Engineer: The binder covers a helix, a neighboring strand and the intervening loop on archaeal PurS, a subunit of phosphoribosylformylglycinamidine synthase.

The target sequence is MKKFRVEVILKCKRAARDPEGETIRENLLLVHGFKNVESIRTGKYLEFIVKANDVEEAMKEVYRALNELRIFNPVIHELKVSVE

The starting minibinder, our first parent sequence, is MKKKVKLSEKNFEEIIKIGELLAKKFGEKVEEYEIDESDYPNFQLIHLYLKNRFIDVYVMEPIIIDGKEVIEVNYFIIKGKEGETKTFYLVKQ

Modelled complex:
């Protein structure tokens, strides 16, 4: 088995409220003259170090865990998985 | 003890049809499918095999929304070192 670094990006969907992103835009960017920034969306980064036989096996195991344990919420998150 | 989501024929057909639509977006088709017989605690897994990628379909346990049983279905699309998910909600038949 090899070690794989599986990267997971969770981003708030456009329909979901993102208070951190709203605060950054409204209270920092707009106030300081960055008026052309129409939106900001924040997210989370998770890094899994996984032992697996190949890259697809590693990604499938990570996704299975995210789904089984409800670590992401597809109602409010978009999910991207990649391996470095 | 097994607690698997029992899929109606109509729900299964919907799940496969959505898989075909997703494959079509990549210029592919579903070549084969396999129902994973593993005993997962809160979903049933269906493997869709395309020519150049895989789509793993997670059929989650139904939940109640507005008095209806609704099935969350997560399609994990894998090619090379990248994966993404697409989620659909079906009314349990």

How do they meet?

Analyst: The binder lays its sheet across the target's helix, around K60, Y63, R64 and N67, and pairs its backbone with the target's V81 and V83. All structures and binding effects here come from computation rather than measurement.

Engineer: What does the binder edit D56S/F76L do?

Analyst: It is strongly disfavored by the calculation, with no reliable pose. D56 normally forms a salt bridge with target K60, and F76 rests against target M59, Y63 and V81. Losing the charge, the ring or both could be responsible.

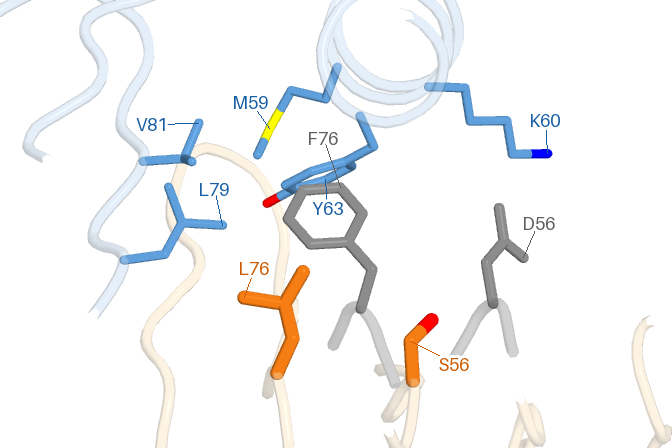
D56S/F76L near target M59, K60, Y63 and V81, with old side chains gray, new ones orange and target residues blue. In every panel, a dashed line is a polar contact in that particular model; the text follows the consensus of the predictions, so the two can differ.

Engineer: What about Y40F, in a loop?

Analyst: Computed binding barely moves, so the parent sequence stays. Either ring lies against target R64, suggesting that the hydroxyl is dispensable.

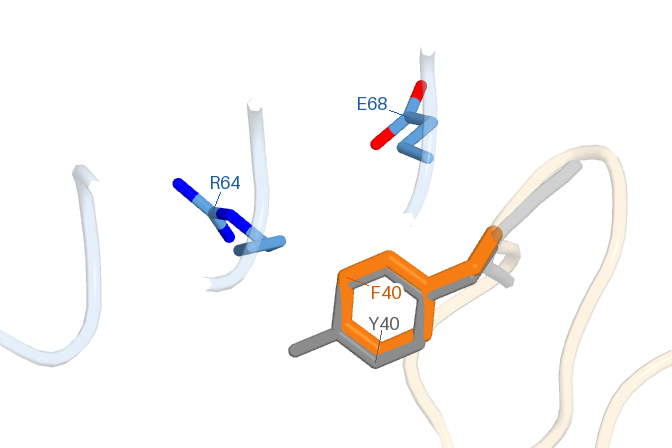
Y40F with target R64 and E68.

Engineer: And F76Y/T85A, on adjacent strands?

Analyst: The predicted effect is positive, and both edits enter the parent sequence. Y76 keeps the contact with target Y63, trades M59 and V81 for N67, F72 and L79, and hydrogen-bonds to N67. A85 gives up threonine's hydrogen bond and packing with target Y63, but touches F72 as well as L79. The binder's I77 backbone now bonds to that tyrosine. The smaller residue may make room for the ring, though neither edit can be credited separately.

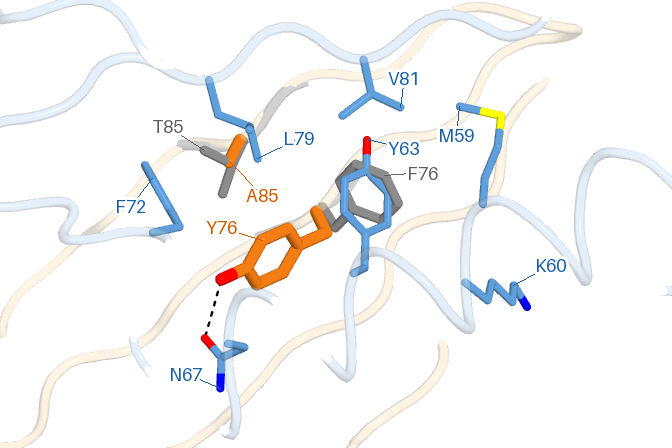
F76Y/T85A among target Y63, N67, F72 and L79.

Engineer: How does Y58F fare, within the sheet?

Analyst: It is inferior by the score and is dropped. Phenylalanine still meets target R64 and N67 and adds Y63, but cannot make tyrosine's hydrogen bond to the R64 backbone. This spot may prefer a ring with a polar tip.

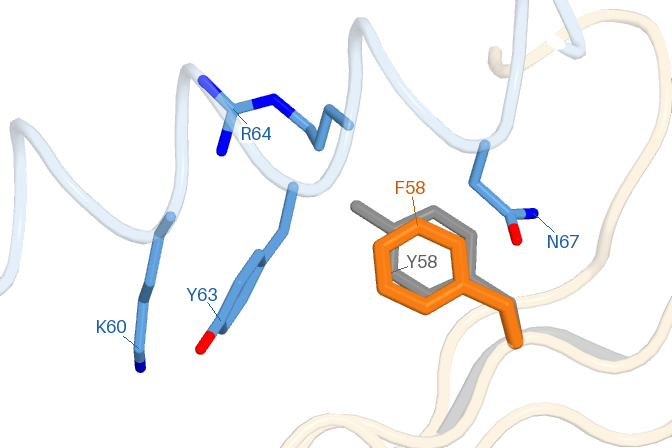
Y58F with target Y63, R64 and N67.

Engineer: And Y58W?

Analyst: Computed binding goes down sharply, and the pose becomes uncertain. Tryptophan lacks the hydroxyl too, and may be too broad for tyrosine's place against target R64 and N67.

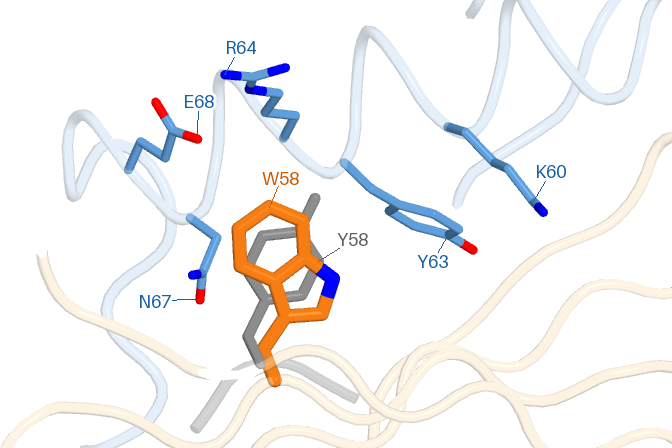
Y58W near target R64, N67 and E68.

Engineer: What happens with the strand edit E84N?

Analyst: It is favored by the calculation and joins the parent sequence. Both residues hydrogen-bond to target Y63 through their backbone, so the contacts don't explain the gain. The edit removes a negative charge and shortens the side chain.

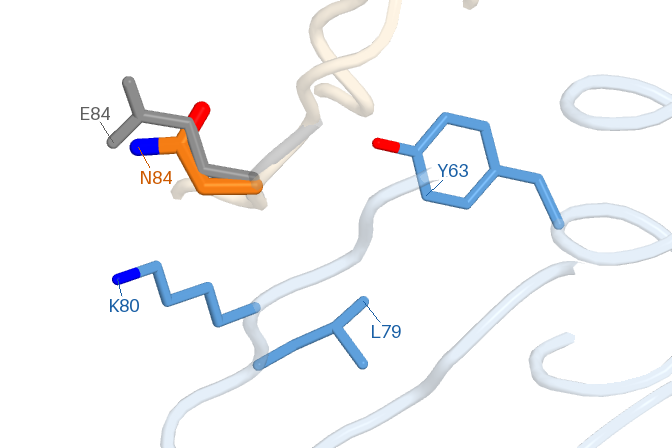
E84N near target Y63, L79 and K80.

Engineer: How about Y40G/E82Y?

Analyst: The predicted effect is about neutral, and neither is kept. Glycine nearly lets go of target R64, while Y82 settles against target S82, which glutamate only grazes. The binder also loses Y58's hydrogen bond and K81's packing with target V55 and V83. Gains and losses may cancel, or these contacts may matter little.

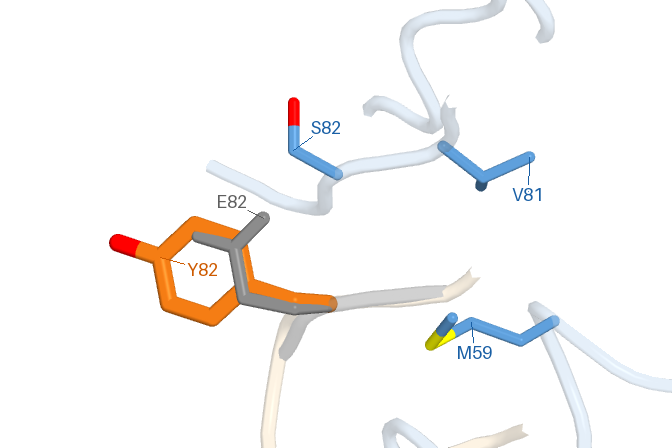
E82Y near target M59, V81 and S82.

Engineer: What of E72W/Y89V, both on strands?

Analyst: The pair is expected to hurt badly, and no dependable pose emerges. In the parent sequence, E72 forms a salt bridge with target R70 and touches P74, whereas Y89 only brushes target P74 and V75. The lost charge pair is a plausible cause, but Y89V could also weaken the binder's sheet.

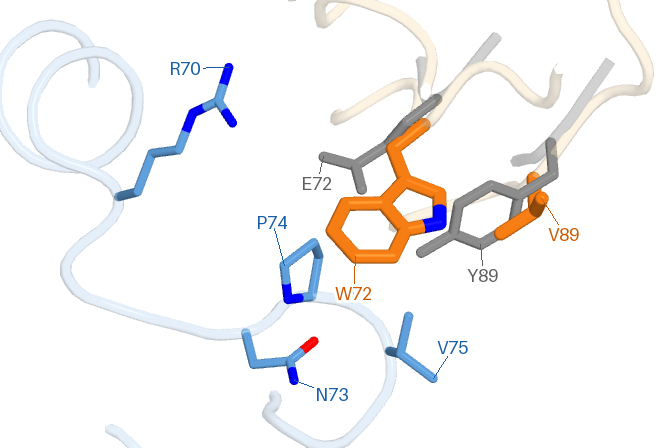
E72W/Y89V near target R70, P74 and V75.

Engineer: And E82L/A85I?

Analyst: It is far inferior by the score, with no convincing placement. E82 hardly reaches the target, but A85 nestles against target F72 and L79. Branched isoleucine might crowd that space, although the paired edit leaves this unproven.

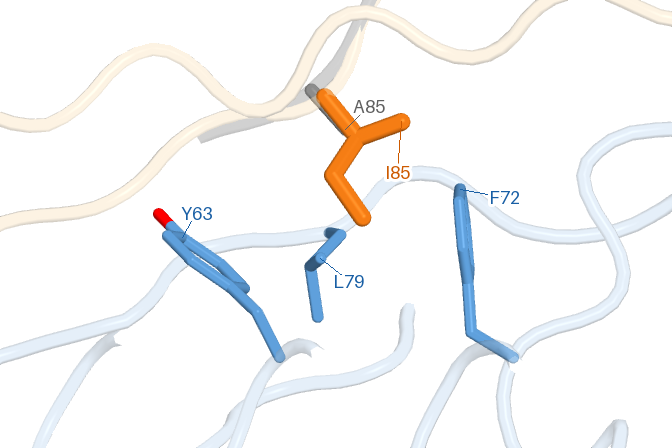
A85I laid onto the earlier design's pose, with target Y63, F72 and L79.

Engineer: What does M60N do in the sheet?

Analyst: Computed binding goes up, and the parent sequence takes the edit. Methionine merely leans on target N67, while asparagine hydrogen-bonds to it, so an amide seems the better partner for this polar spot. Y58's hydrogen bond disappears despite the gain, which casts doubt on that bond as the whole explanation for preferring tyrosine.

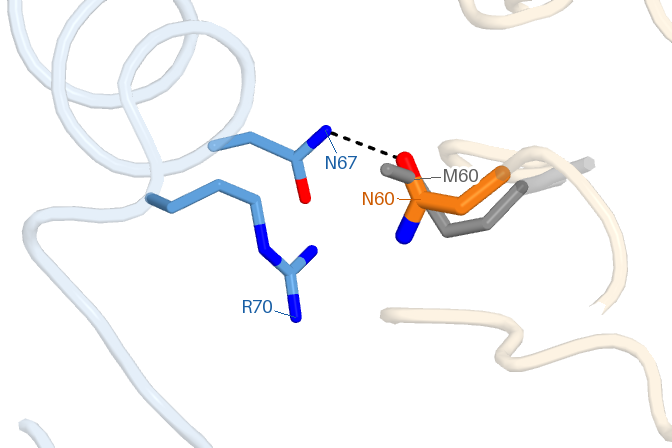
M60N with target N67 and R70.

Engineer: How does F54H/K92L, in a strand and the tail, turn out?

Analyst: The predicted effect is strongly negative. Phenylalanine lies against target E56, whereas histidine hydrogen-bonds to both E56 and K60. Position 92 has no lasting target contact either way. Meanwhile, binder D56 loses its salt bridge to target K60, and binder E72 leaves target P74. The new hydrogen bonds may be a poor trade for these.

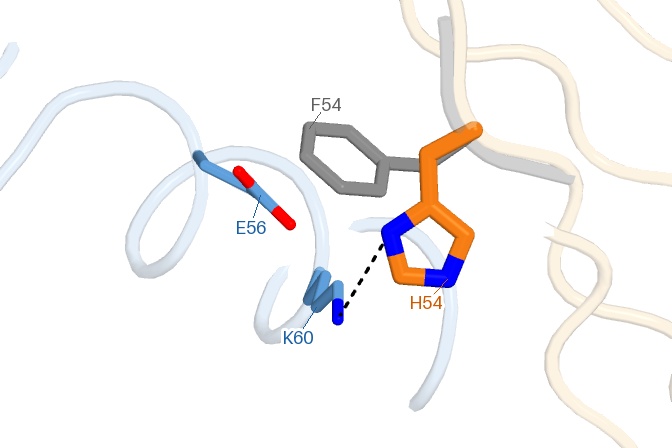
F54H with target E56 and K60.

Engineer: And F54H alone?

Analyst: It is about level by the score and is not kept. Histidine replaces the packing against target E56 with a hydrogen bond, and the binder's D56 salt bridge survives.

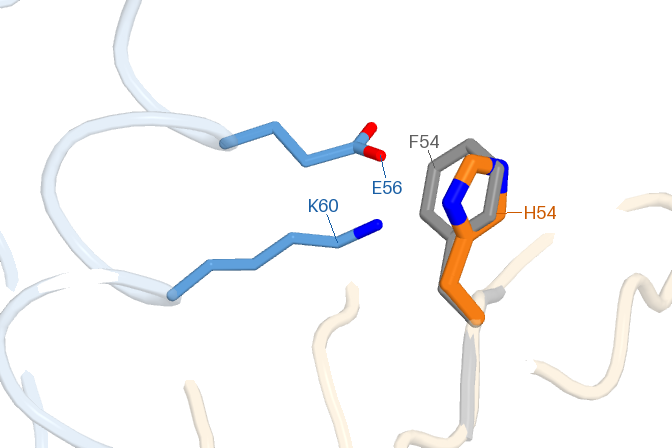
F54H alone, with target E56 and K60.

Engineer: And K92L alone?

Analyst: Computed binding is essentially unchanged, so the parent sequence stands. Neither lysine nor leucine holds on to the target. The large penalty thus belongs to the combination, and the contacts don't show how this remote edit contributes.

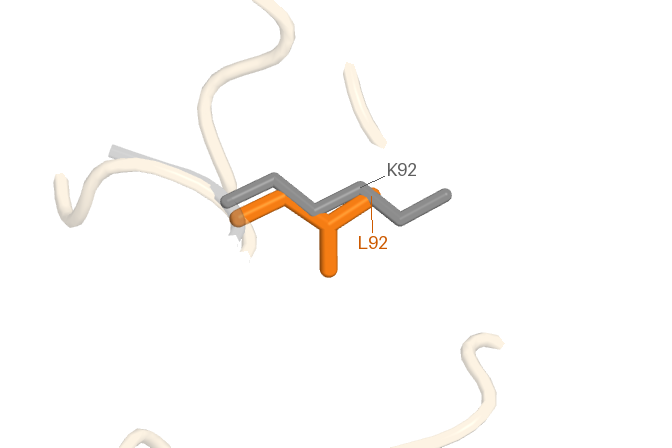
K92L, with no target residue close enough to be drawn.

Engineer: What about F54W/A85P?

Analyst: It is heavily disfavored by the calculation, and the binder cannot be placed with confidence. Tryptophan adds bulk where F54 meets target E56. Proline removes a backbone hydrogen-bond donor and may distort the strand that holds A85 against target F72 and L79. Either could be at fault.

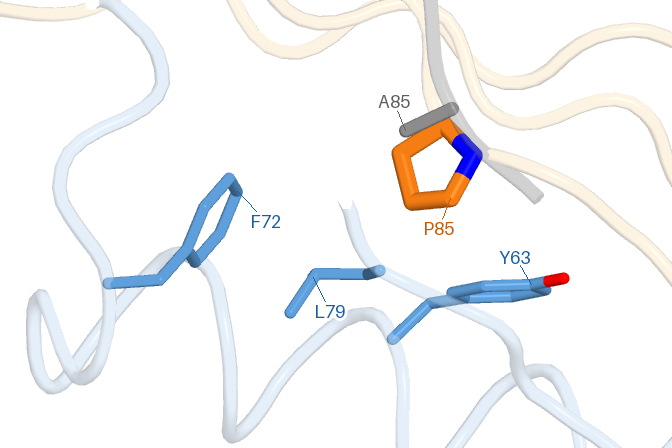
A85P near target Y63, F72 and L79.

Engineer: How does Y58F/I78W compare, both in the sheet?

Analyst: It is expected to hurt. F58 again adds target Y63 to R64 and N67, and W78 covers the same target M59, K60 and Y63 as isoleucine. However, binder D56 loses its salt bridge to target K60. Since Y58F alone is unfavorable in an earlier step, tryptophan's share is unclear.

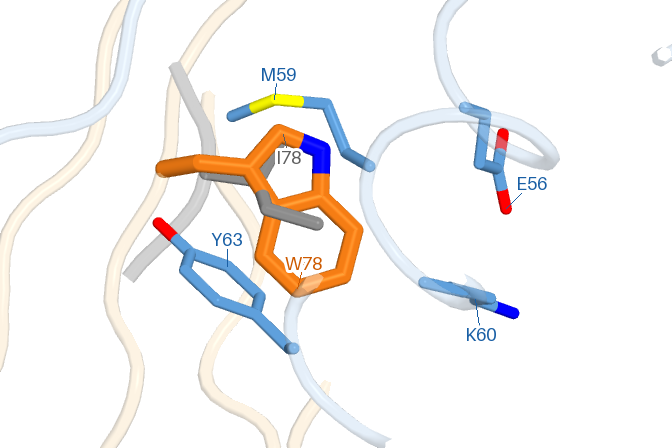
I78W with target M59, K60 and Y63.

Engineer: And Y58D/E72D?

Analyst: Computed binding goes down steeply, with no trustworthy pose. Aspartate at 58 removes the ring lying against target R64 and N67. At 72 it keeps the charge but may be too short to reach target R70. These effects can't be separated.

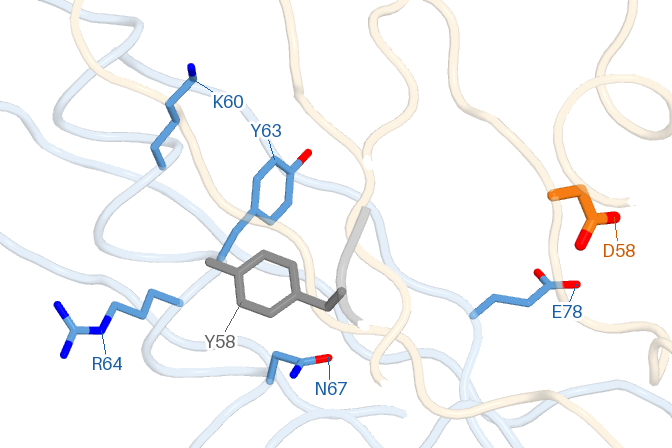
Y58D laid onto the earlier design's pose, with target Y63, R64 and N67.

Engineer: Which design comes out best overall?

Analyst: The one carrying M60N/F76Y/E84N/T85A. It is far superior to the start by the score, and its predicted interface is confident.

Its sequence is MKKKVKLSEKNFEEIIKIGELLAKKFGEKVEEYEIDESDYPNFQLIHLYLKNRFIDVYVNEPIIIDGKEVIEVNYYIIKGKEGNAKTFYLVKQ

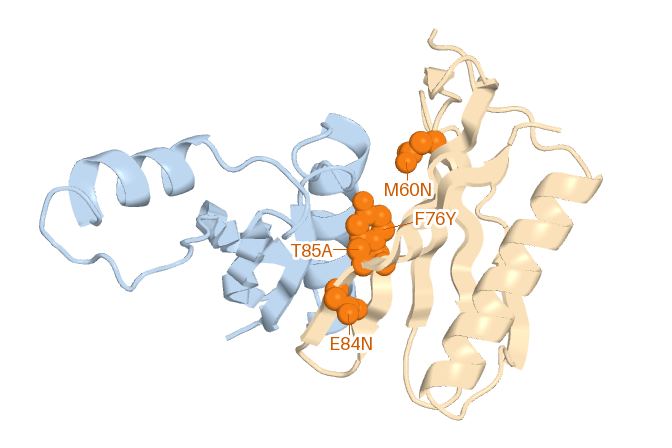
The whole final complex, with the target pale blue, the binder pale orange and the side chains that differ from the start as orange spheres.

Engineer: So what does this target want from a binder?

Analyst: The predictions favor polar partners around target N67, supplied by binder N60, N74 and Y76, beside a hydrophobic patch. There, Y76 and a small A85, favored as a pair, cover target F72 and L79, while Y76 and I78 flank target Y63. They also favor tyrosine at binder position 58, against the helix, and asparagine over glutamate at 84.

On either side, the favored designs keep acidic binder residues, D56 facing target K60 and E72 facing target R70, although neither is edited alone. Binder K81 and G83 maintain the backbone pairing with the target's strand. Binder positions 40, 54 and 92 tolerate some single edits, but tolerated edits can combine badly.

The predictions argue against phenylalanine or tryptophan at binder position 58. More tentatively, since the evidence comes from paired edits, they argue against isoleucine or proline at 85 and against anything that breaks either salt bridge.